A minibinder substitution series against the heterocyst frequency control protein PatD

An arginine, ringed by backbone hydrogen bonds to the binder, marked the helical site addressed here on the heterocyst frequency control protein PatD from Planktothrix. The binder had 67 residues, and the target sequence may represent a single domain of PatD. All structures and binding outcomes were computational predictions, with no measured affinities behind them.

Target sequence: MLSKSTSQAIDQFQNTLKQLHTTLILVPFDSTDLKQTFQQAKVTFQTQIMGINESDFDPPVESKIQSYLTETHKQMRLLEMDLKFLQASHQSATFRTRLTQIQNRLDLLLSYGEAILKDV

Starting binder: PSPRNRAAVRQVRRMWDDPNVSADQILRAIKGLARRLGVDVKDLARDVARDVGVDPDDLADAAARHN

This is the structural model for those sequences.
């Protein structure tokens, strides 16, 4: 079972991802707002999620938390780079392709949090 | 990655896997390593991109443009 503090940390992070998802739905979006919203997600990940110690939990919960941390970290790095590529886009077709990729990645990240909050 | 780039790719991969390292720091490191090795920035960035799983042309363009 997840502790209350771990569940709250994941829920806080999920909320930052939802805010980022909302920002990207509104096209054209404010570049400053996008940067601020991503920075909030990144800081929450670094301060709340990366501090979760999976060894505090019994198997099989430990295994699920370790998978969540590993996959979420991978996707957060990819998301950070996707956003840099999006902001450098000058052609509409390239912008739309990168935006779709970012939206898919956010959906994946959100699904990781939903799964661990429900299953654990 | 090319033989000349292997060590640089490993160094960038360690940065990539460190959540405390920013994207800007990664791009600067690619440029700095390319200069020190005397290799093309875009070629190194493409090798890094293939290793970490991002679009090689996107990372090459980002690295070349980074200040």
């Amino acid at each position: 079972m997840l502790s209350k503090s771990t569940s709250q940390a994941i829920d806080q992070f999920q909320n930052t991802l939802k805010q980022l998802h909302t920002t990207l739905i509104l096209v054209p979006f404010d570049s400053t707002d996008l940067k601020q919203t991503f920075q909030q997600a990144k800081v929450t990940f670094q301060t709340q999620i990366m501090g979760i110690n999976e060894s505090d939990f019994d198997p099989p919960v430990e295994s699920k938390i370790q998978s969540y941390l590993t996959e979420t970290h991978k996707q957060m790095r990819l998301l950070e780079m996707d956003l840099k590529f999006l902001q450098a886009s000058h052609q509409s077709a390239t912008f739309r392709t990168r935006l779709t990729q970012i939206q898919n990645r956010l959906d994946l990240l959100l699904s990781y949090g939903e799964a661990i909050l429900k299953d654990v | 990655p090319s033989p000349r780039n292997r060590a640089a790719v490993r160094q960038v991969r360690r940065m990539w896997d460190d959540p405390n390292v920013s994207a800007d720091q990664i791009l600067r490191a690619i440029k700095g390593l390319a200069r020190r090795l005397g290799v093309d920035v875009k070629d190194l960035a493409r090798d890094v991109a293939r290793d970490v799983g991002v679009d090689p042309d996107d990372l090459a363009d980002a690295a070349a443009r980074h200040n």

In the starting model, the end of the binder's first helix and the following loop lay around that arginine, target Arg77. The second helix met target Glu80, Met81 and Lys84, and the fourth lay against target Phe85. Each mutant was built on, and compared with, the best design so far, termed the incumbent. All substitutions were in the binder.

1. Alanine 23 to tyrosine altered a second-helix residue that lay against target Glu80, Met81 and Lys84 and made a backbone hydrogen bond to Glu80. The mutant was predicted to diminish binding sharply and was discarded. It could not be placed reliably on the target, probably because the ring needed more room than this close approach allowed.

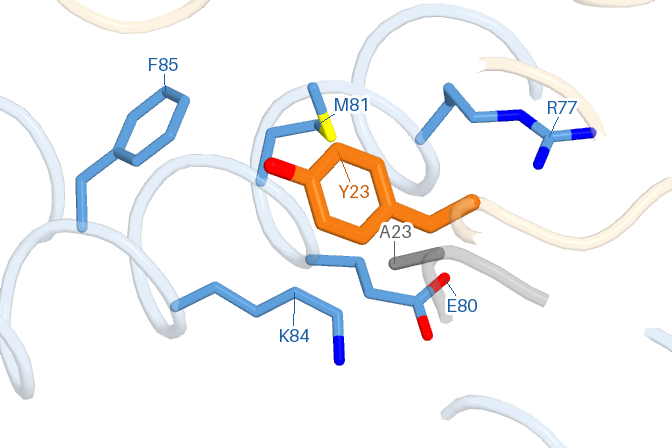
Alanine 23 to tyrosine near target Arg77, Glu80, Met81, Lys84 and Phe85, with the old side chain gray, the new one orange and target residues blue. Here and below, any dashes link polar atoms that lie close in one sampled model; only those that persist from model to model count as bonds in the text.

2. Aspartate 58 to threonine replaced a fourth-helix residue that rested on target Phe85 and formed a salt bridge with target Arg98. The modelled interface deteriorated severely, and the incumbent stood. No dependable binding arrangement emerged. Threonine is uncharged, so loss of the salt bridge was a likely cause.

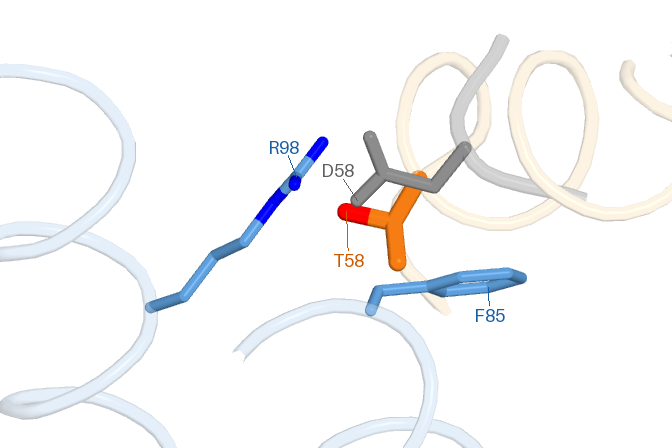
Aspartate 58 to threonine, with target Phe85 and Arg98.

3. Alanine 62 to methionine lengthened another fourth-helix side chain in contact with target Phe85. This mutant scored below the incumbent and was dropped. The methionine reached target Leu78 and Met81 as well as Phe85, so the contacts did not explain the decline. Ordering such a flexible chain may have carried a cost.

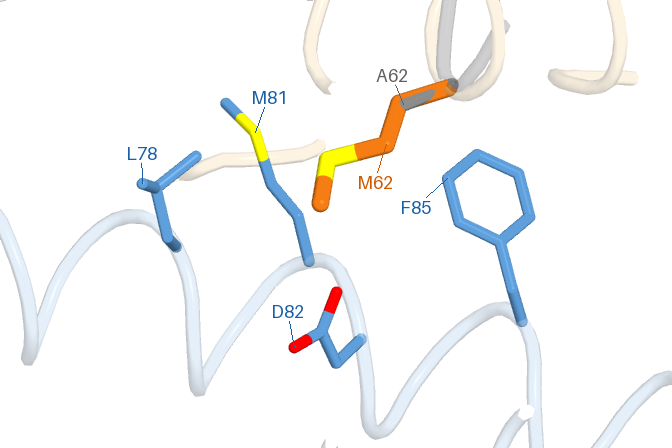
Alanine 62 to methionine, with the old binder laid onto the new pose, beside target Leu78, Met81, Asp82 and Phe85.

4. Leucine 59 to tryptophan enlarged a hydrophobic residue of the fourth helix that also touched target Phe85. The change was predicted to impair binding greatly and was not kept. The mutant's position on the target was uncertain. The broad indole may have fitted poorly where leucine had sat, disturbing the interface or the binder's own packing.

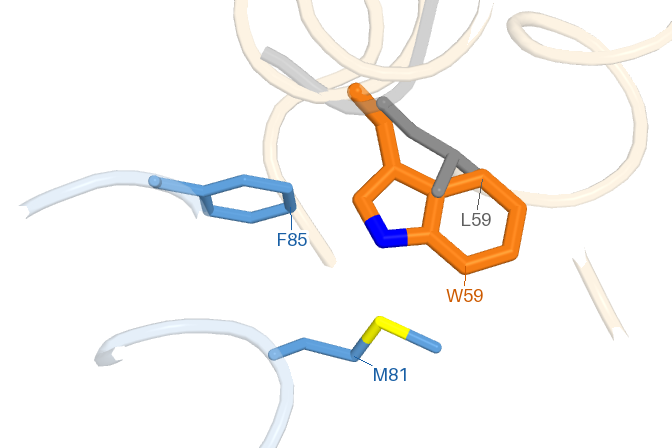
Leucine 59 to tryptophan, overlaid on the earlier pose, with target Met81 and Phe85.

5. Isoleucine 26 to valine trimmed a second-helix side chain that lay against target Arg77 and Met81. Predicted binding diminished, and isoleucine was retained. Valine still met Met81 but no longer reached Arg77, suggesting that the extra carbon of isoleucine provided useful packing against the arginine.

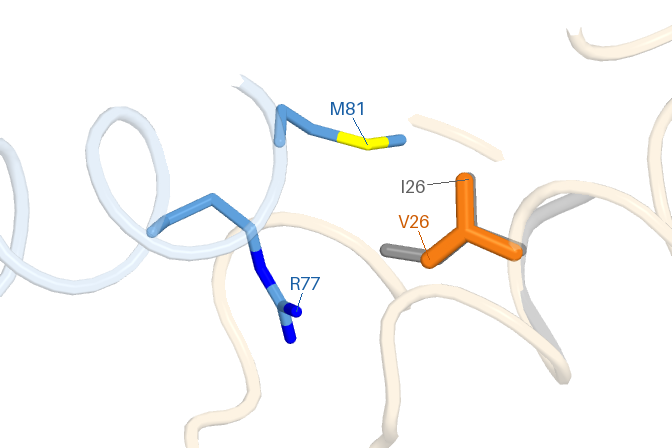
Isoleucine 26 to valine, with target Arg77 and Met81.

6. Leucine 59 to alanine cut back the side chain beside target Phe85 to a methyl group. The mutant scored far below the incumbent and was set aside. It yielded no trustworthy complex. Together with the tryptophan result, this implied that the position needed a side chain of about leucine's size and shape.

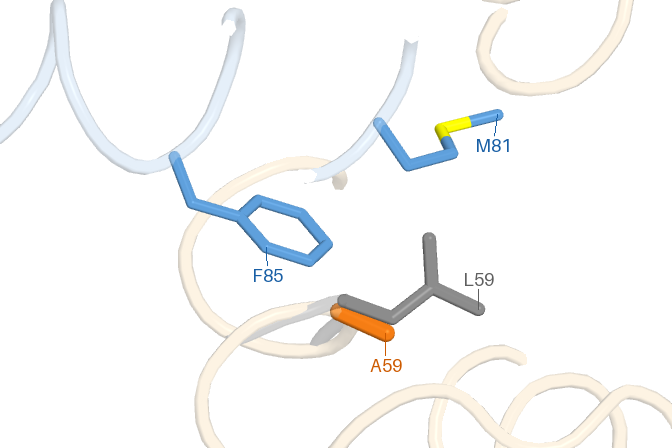
Leucine 59 to alanine, overlaid on the earlier pose, with target Met81 and Phe85.

7. Alanine 23 to lysine put a long, positive side chain where the methyl group had nestled among target Glu80, Met81 and Lys84. A steep loss of binding was predicted, and alanine stayed. The binder had no well-defined placement. Although lysine could in principle pair with Glu80, crowding probably prevailed, as with tyrosine, and Lys84 may have added repulsion.

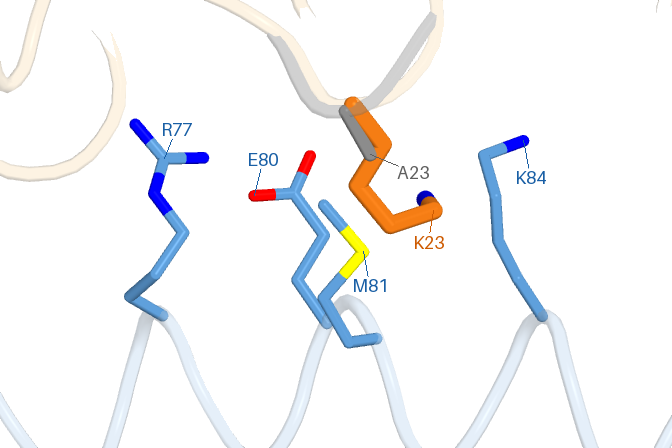
Lysine in place of alanine 23, overlaid on the earlier pose, with target Arg77, Glu80, Met81 and Lys84.

8. Aspartate 18 to valine changed a loop residue joined to target Arg77 by a backbone hydrogen bond. The modelled interface deteriorated, so the substitution was rejected. That bond persisted, leaving the result unexplained by contacts. Aspartate often stabilizes turns, and the branched valine may have suited the loop less well.

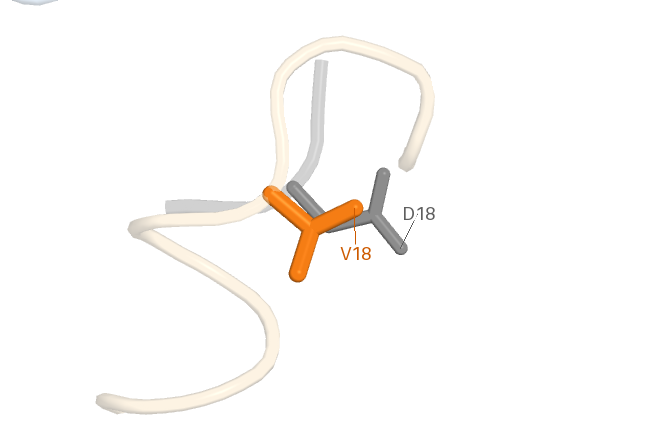
Aspartate 18 to valine, with no target residue near enough to be drawn.

9. Tryptophan 16 to aspartate replaced a large first-helix residue that lay against target Arg77 and Met81 and made a backbone hydrogen bond to Arg77. This was predicted to impair binding severely, and the incumbent remained. No credible docked structure resulted. A small carboxylate, even near an arginine, presumably could not replace the indole's broad packing surface.

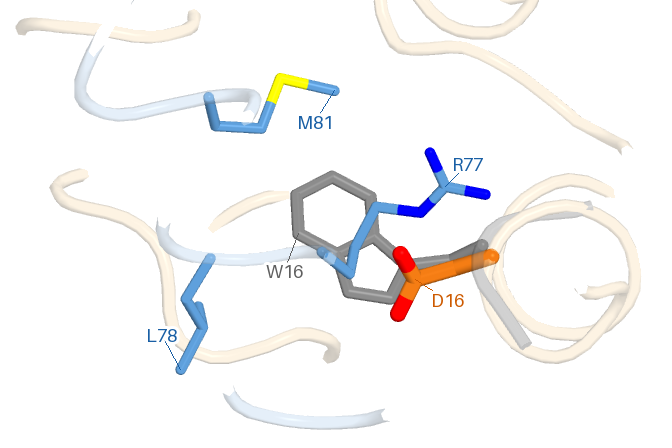
Tryptophan 16 to aspartate, overlaid on the earlier pose, with target Arg77, Leu78 and Met81.

10. Aspartate 17 to leucine made a first-helix residue hydrophobic at a point that only grazed target His73. The mutant scored about level with the incumbent and was not adopted. Leucine's contact with His73 was just as marginal, which suggested that this side chain contributed little to the interface.

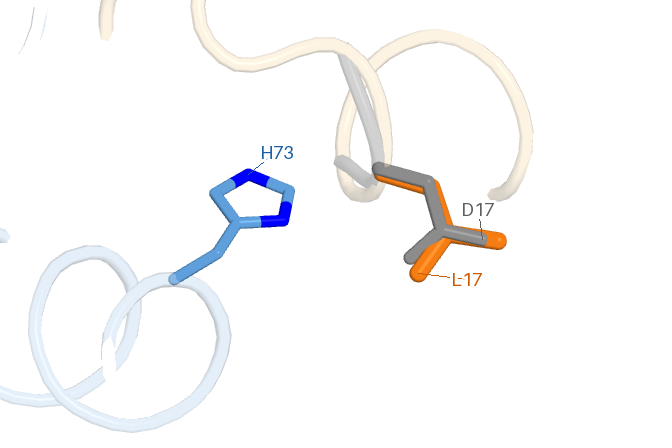
Aspartate 17 to leucine, with target His73.

11. Aspartate 24 to tyrosine was combined with isoleucine 26 to glutamine in the second helix. The aspartate had formed a salt bridge with target Lys84, and the isoleucine had rested on target Arg77 and Met81. Predicted binding fell markedly, and neither substitution was kept. The complex could not be modelled with confidence. Losing the charge pair or making the packing residue polar could each have been responsible.

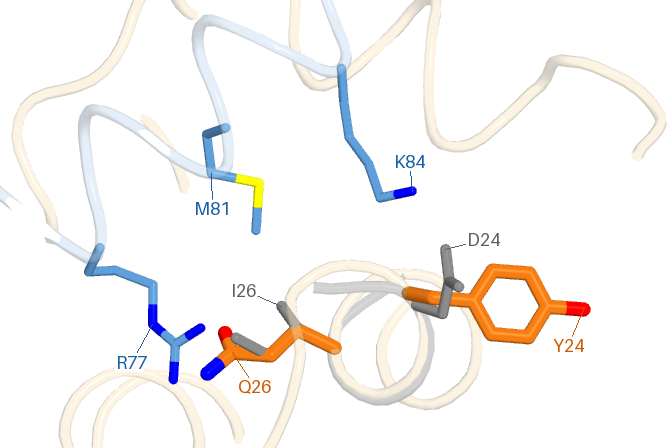
Aspartate 24 to tyrosine and isoleucine 26 to glutamine, overlaid on the earlier pose, with target Arg77, Met81 and Lys84.

12. Alanine 62 to leucine placed a branched hydrophobic side chain at the fourth-helix position that touched target Phe85. The substitution was predicted to boost binding, and the mutant became the incumbent. Leucine lay against both Lys84 and Phe85 of the target, while binder Ala23 and Ile26 lost contact with target Met81. Since methionine had fared worse than alanine, the gain probably reflected leucine's shape more than added bulk.

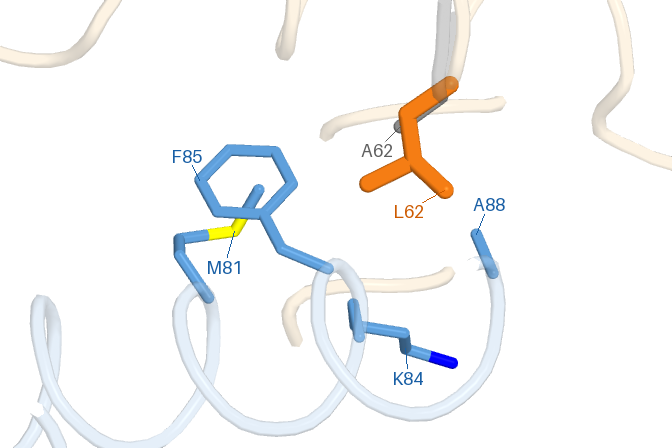
Alanine 62 to leucine, with target Met81, Lys84, Phe85 and Ala88.

13. Serine 22 to aspartate added a negative charge just before the second helix, at a loop position in faint contact with target Lys42, Arg77 and Glu80. The modelled interface improved, and this mutant took over as incumbent. The contacts remained faint and offered no direct explanation. Attraction to the nearby lysine and arginine, or better capping of the helix, may have helped.

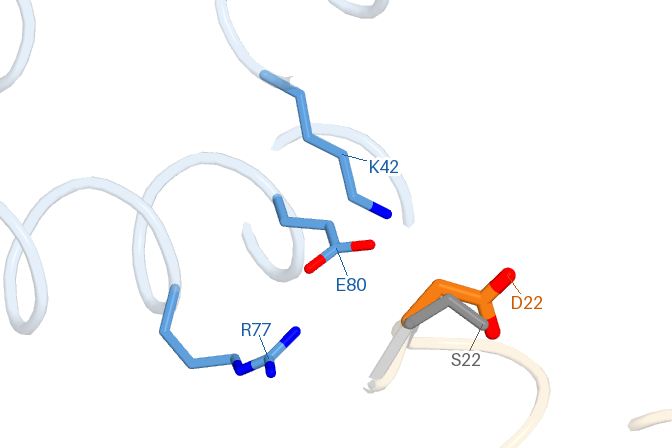
Serine 22 to aspartate, with target Lys42, Arg77 and Glu80.

14. Alanine 23 to arginine was paired with isoleucine 26 to aspartate. The alanine had touched target Glu80 and Lys84, with a backbone hydrogen bond to Glu80, and the isoleucine had lain against target Arg77. The pair scored far below the incumbent and was discarded. No reliable pose was found. The effects could not be separated, although enlarging residue 23 and shortening residue 26 had each been unfavorable alone.

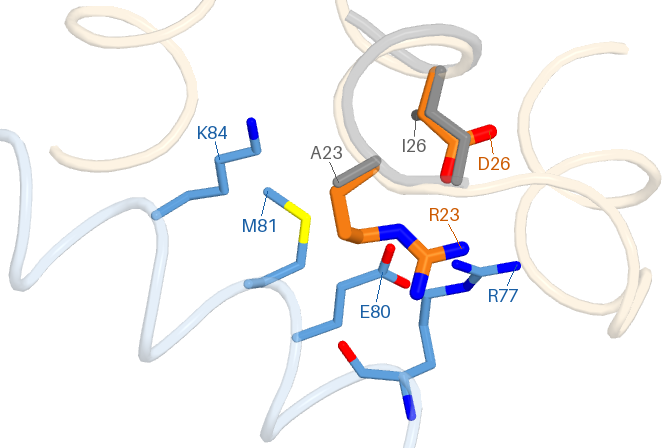
Alanine 23 to arginine and isoleucine 26 to aspartate, overlaid on the earlier pose, with target Arg77, Glu80, Met81 and Lys84.

15. Asparagine 20 to glutamine accompanied aspartate 58 to leucine. The loop asparagine had brushed target Gln46, and the aspartate had contacted target Phe85 and paired with target Arg98. Binding was predicted to diminish greatly, and both changes were dropped. Gln20 still brushed Gln46, and Leu58 kept Phe85 but lacked the salt bridge. Binder Ala23 and Ile26 regained target Met81, and binder Val54 met target Leu78. Given the threonine result, the missing charge was the likelier cause.

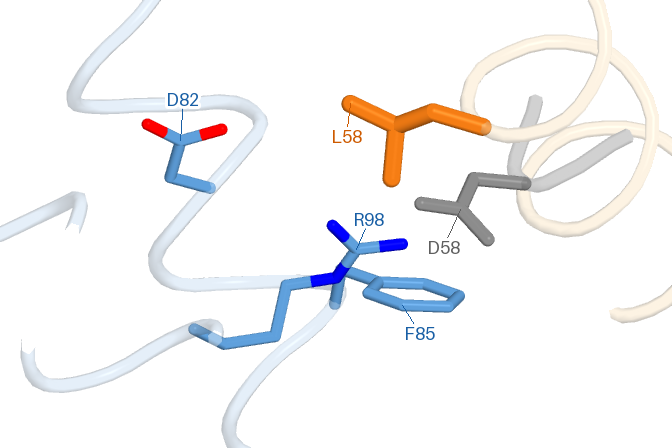
Aspartate 58 to leucine, with target Asp82, Phe85 and Arg98.

16. Aspartate 55 to proline was made together with arginine 65 to glycine. The aspartate, in a loop, had no persistent target contact, and the arginine, in the fourth helix, had skimmed target Ala88 and His90. The pair was predicted to improve binding and was carried into a new incumbent. Pro55 lightly touched target Phe85, and Gly65 made no lasting contact. Proline may have stiffened the loop, or removing the arginine may have eased the fit, but neither was tested alone.

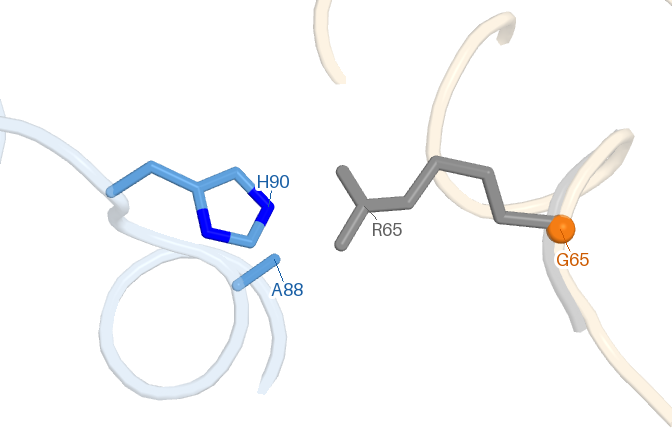
Arginine 65 to glycine, with target Ala88 and His90.

17. Alanine 7 to arginine introduced a charge at a first-helix position with no sustained target contact. The modelled interface was essentially unchanged, and alanine was kept. The arginine did not engage the target either, consistent with a position outside the binding surface.

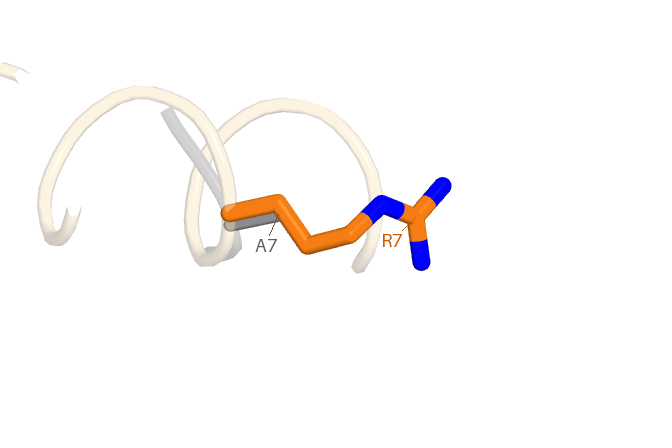
Alanine 7 to arginine, with no target residue close enough to be shown.

18. Aspartate 22 to arginine reversed the charge of the loop residue at the fringe of target Lys42, Arg77 and Glu80. The mutant scored far below the incumbent, which was retained. Its placement on the target was unresolved. The order of preference, aspartate over serine over arginine, fitted either repulsion by Lys42 and Arg77 or the loss of a short helix-capping side chain.

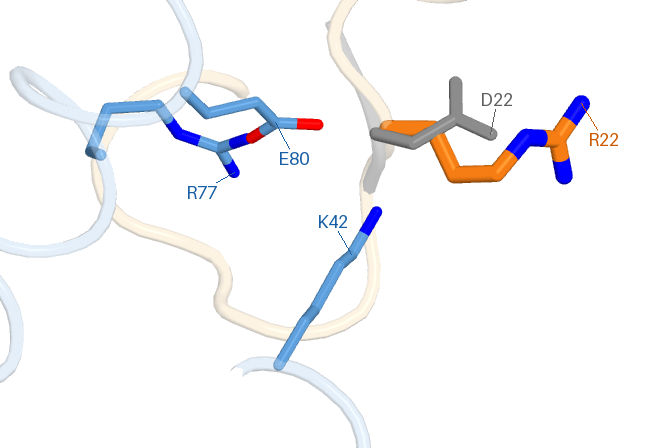
Aspartate 22 to arginine, overlaid on the earlier pose, with target Lys42, Arg77 and Glu80.

19. Asparagine 20 to isoleucine changed a loop residue that, in this incumbent, made glancing contact with target Met50. Predicted binding was about the same, and the substitution was not taken up. Isoleucine grazed target Gln46 instead. This apparent tolerance added to the case that residue 58 had caused the decline in mutant 15.

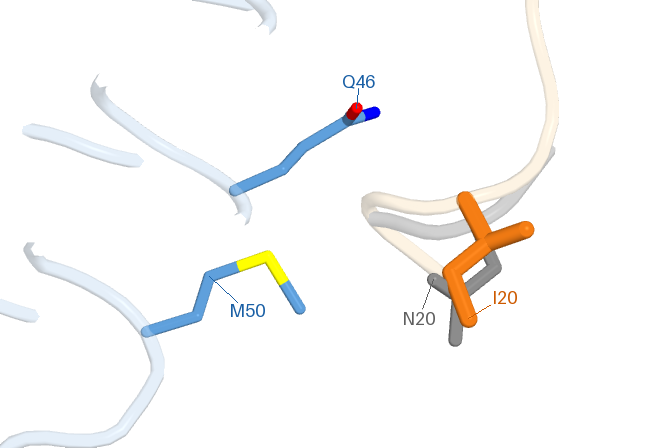
Asparagine 20 to isoleucine, with target Gln46 and Met50.

The best design overall was mutant 16, which carried serine 22 to aspartate, aspartate 55 to proline, alanine 62 to leucine and arginine 65 to glycine. It was predicted to bind far better than the starting design, and its interface was modelled with confidence.

Final binder: PSPRNRAAVRQVRRMWDDPNVDADQILRAIKGLARRLGVDVKDLARDVARDVGVPPDDLADLAAGHN

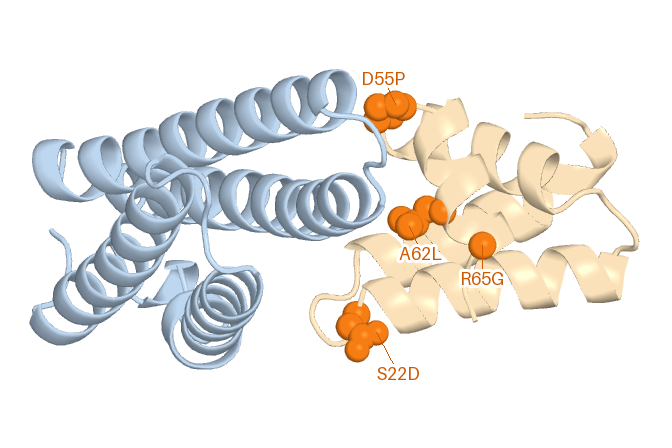
The whole final complex, with the target pale blue, the binder pale orange and side chains that differ from the start as orange spheres.

Around target Arg77, the predictions favored backbone hydrogen bonds from binder Trp16, Asp18 and Val21, with the large ring of Trp16 covering Arg77 and Met81 and Ile26 long enough to reach the arginine. Binder Pro19, never varied, anchored the loop against target Gln46, Met50 and His73. Aspartate was preferred at binder positions 18 and 22, and a small alanine at 23, close against target Glu80 and Lys84. Binder Asp24 paired with Lys84, although its contribution was not isolated.

Around target Phe85, the predictions favored contact from binder Val54, a leucine at 62 and an aspartate at 58 that also paired with target Arg98. Leucine was preferred at 59 too, even though it was no longer among the final model's main contacts. Pro55 and Gly65 were supported only as a pair, and positions 7, 17 and 20 tolerated the single substitutions tried. The models disfavored bulk at 23, positive charge at 22, valine at 18, shorter or polar residues at 16 and 26, uncharged residues at 58, much larger or smaller ones at 59, and methionine at 62.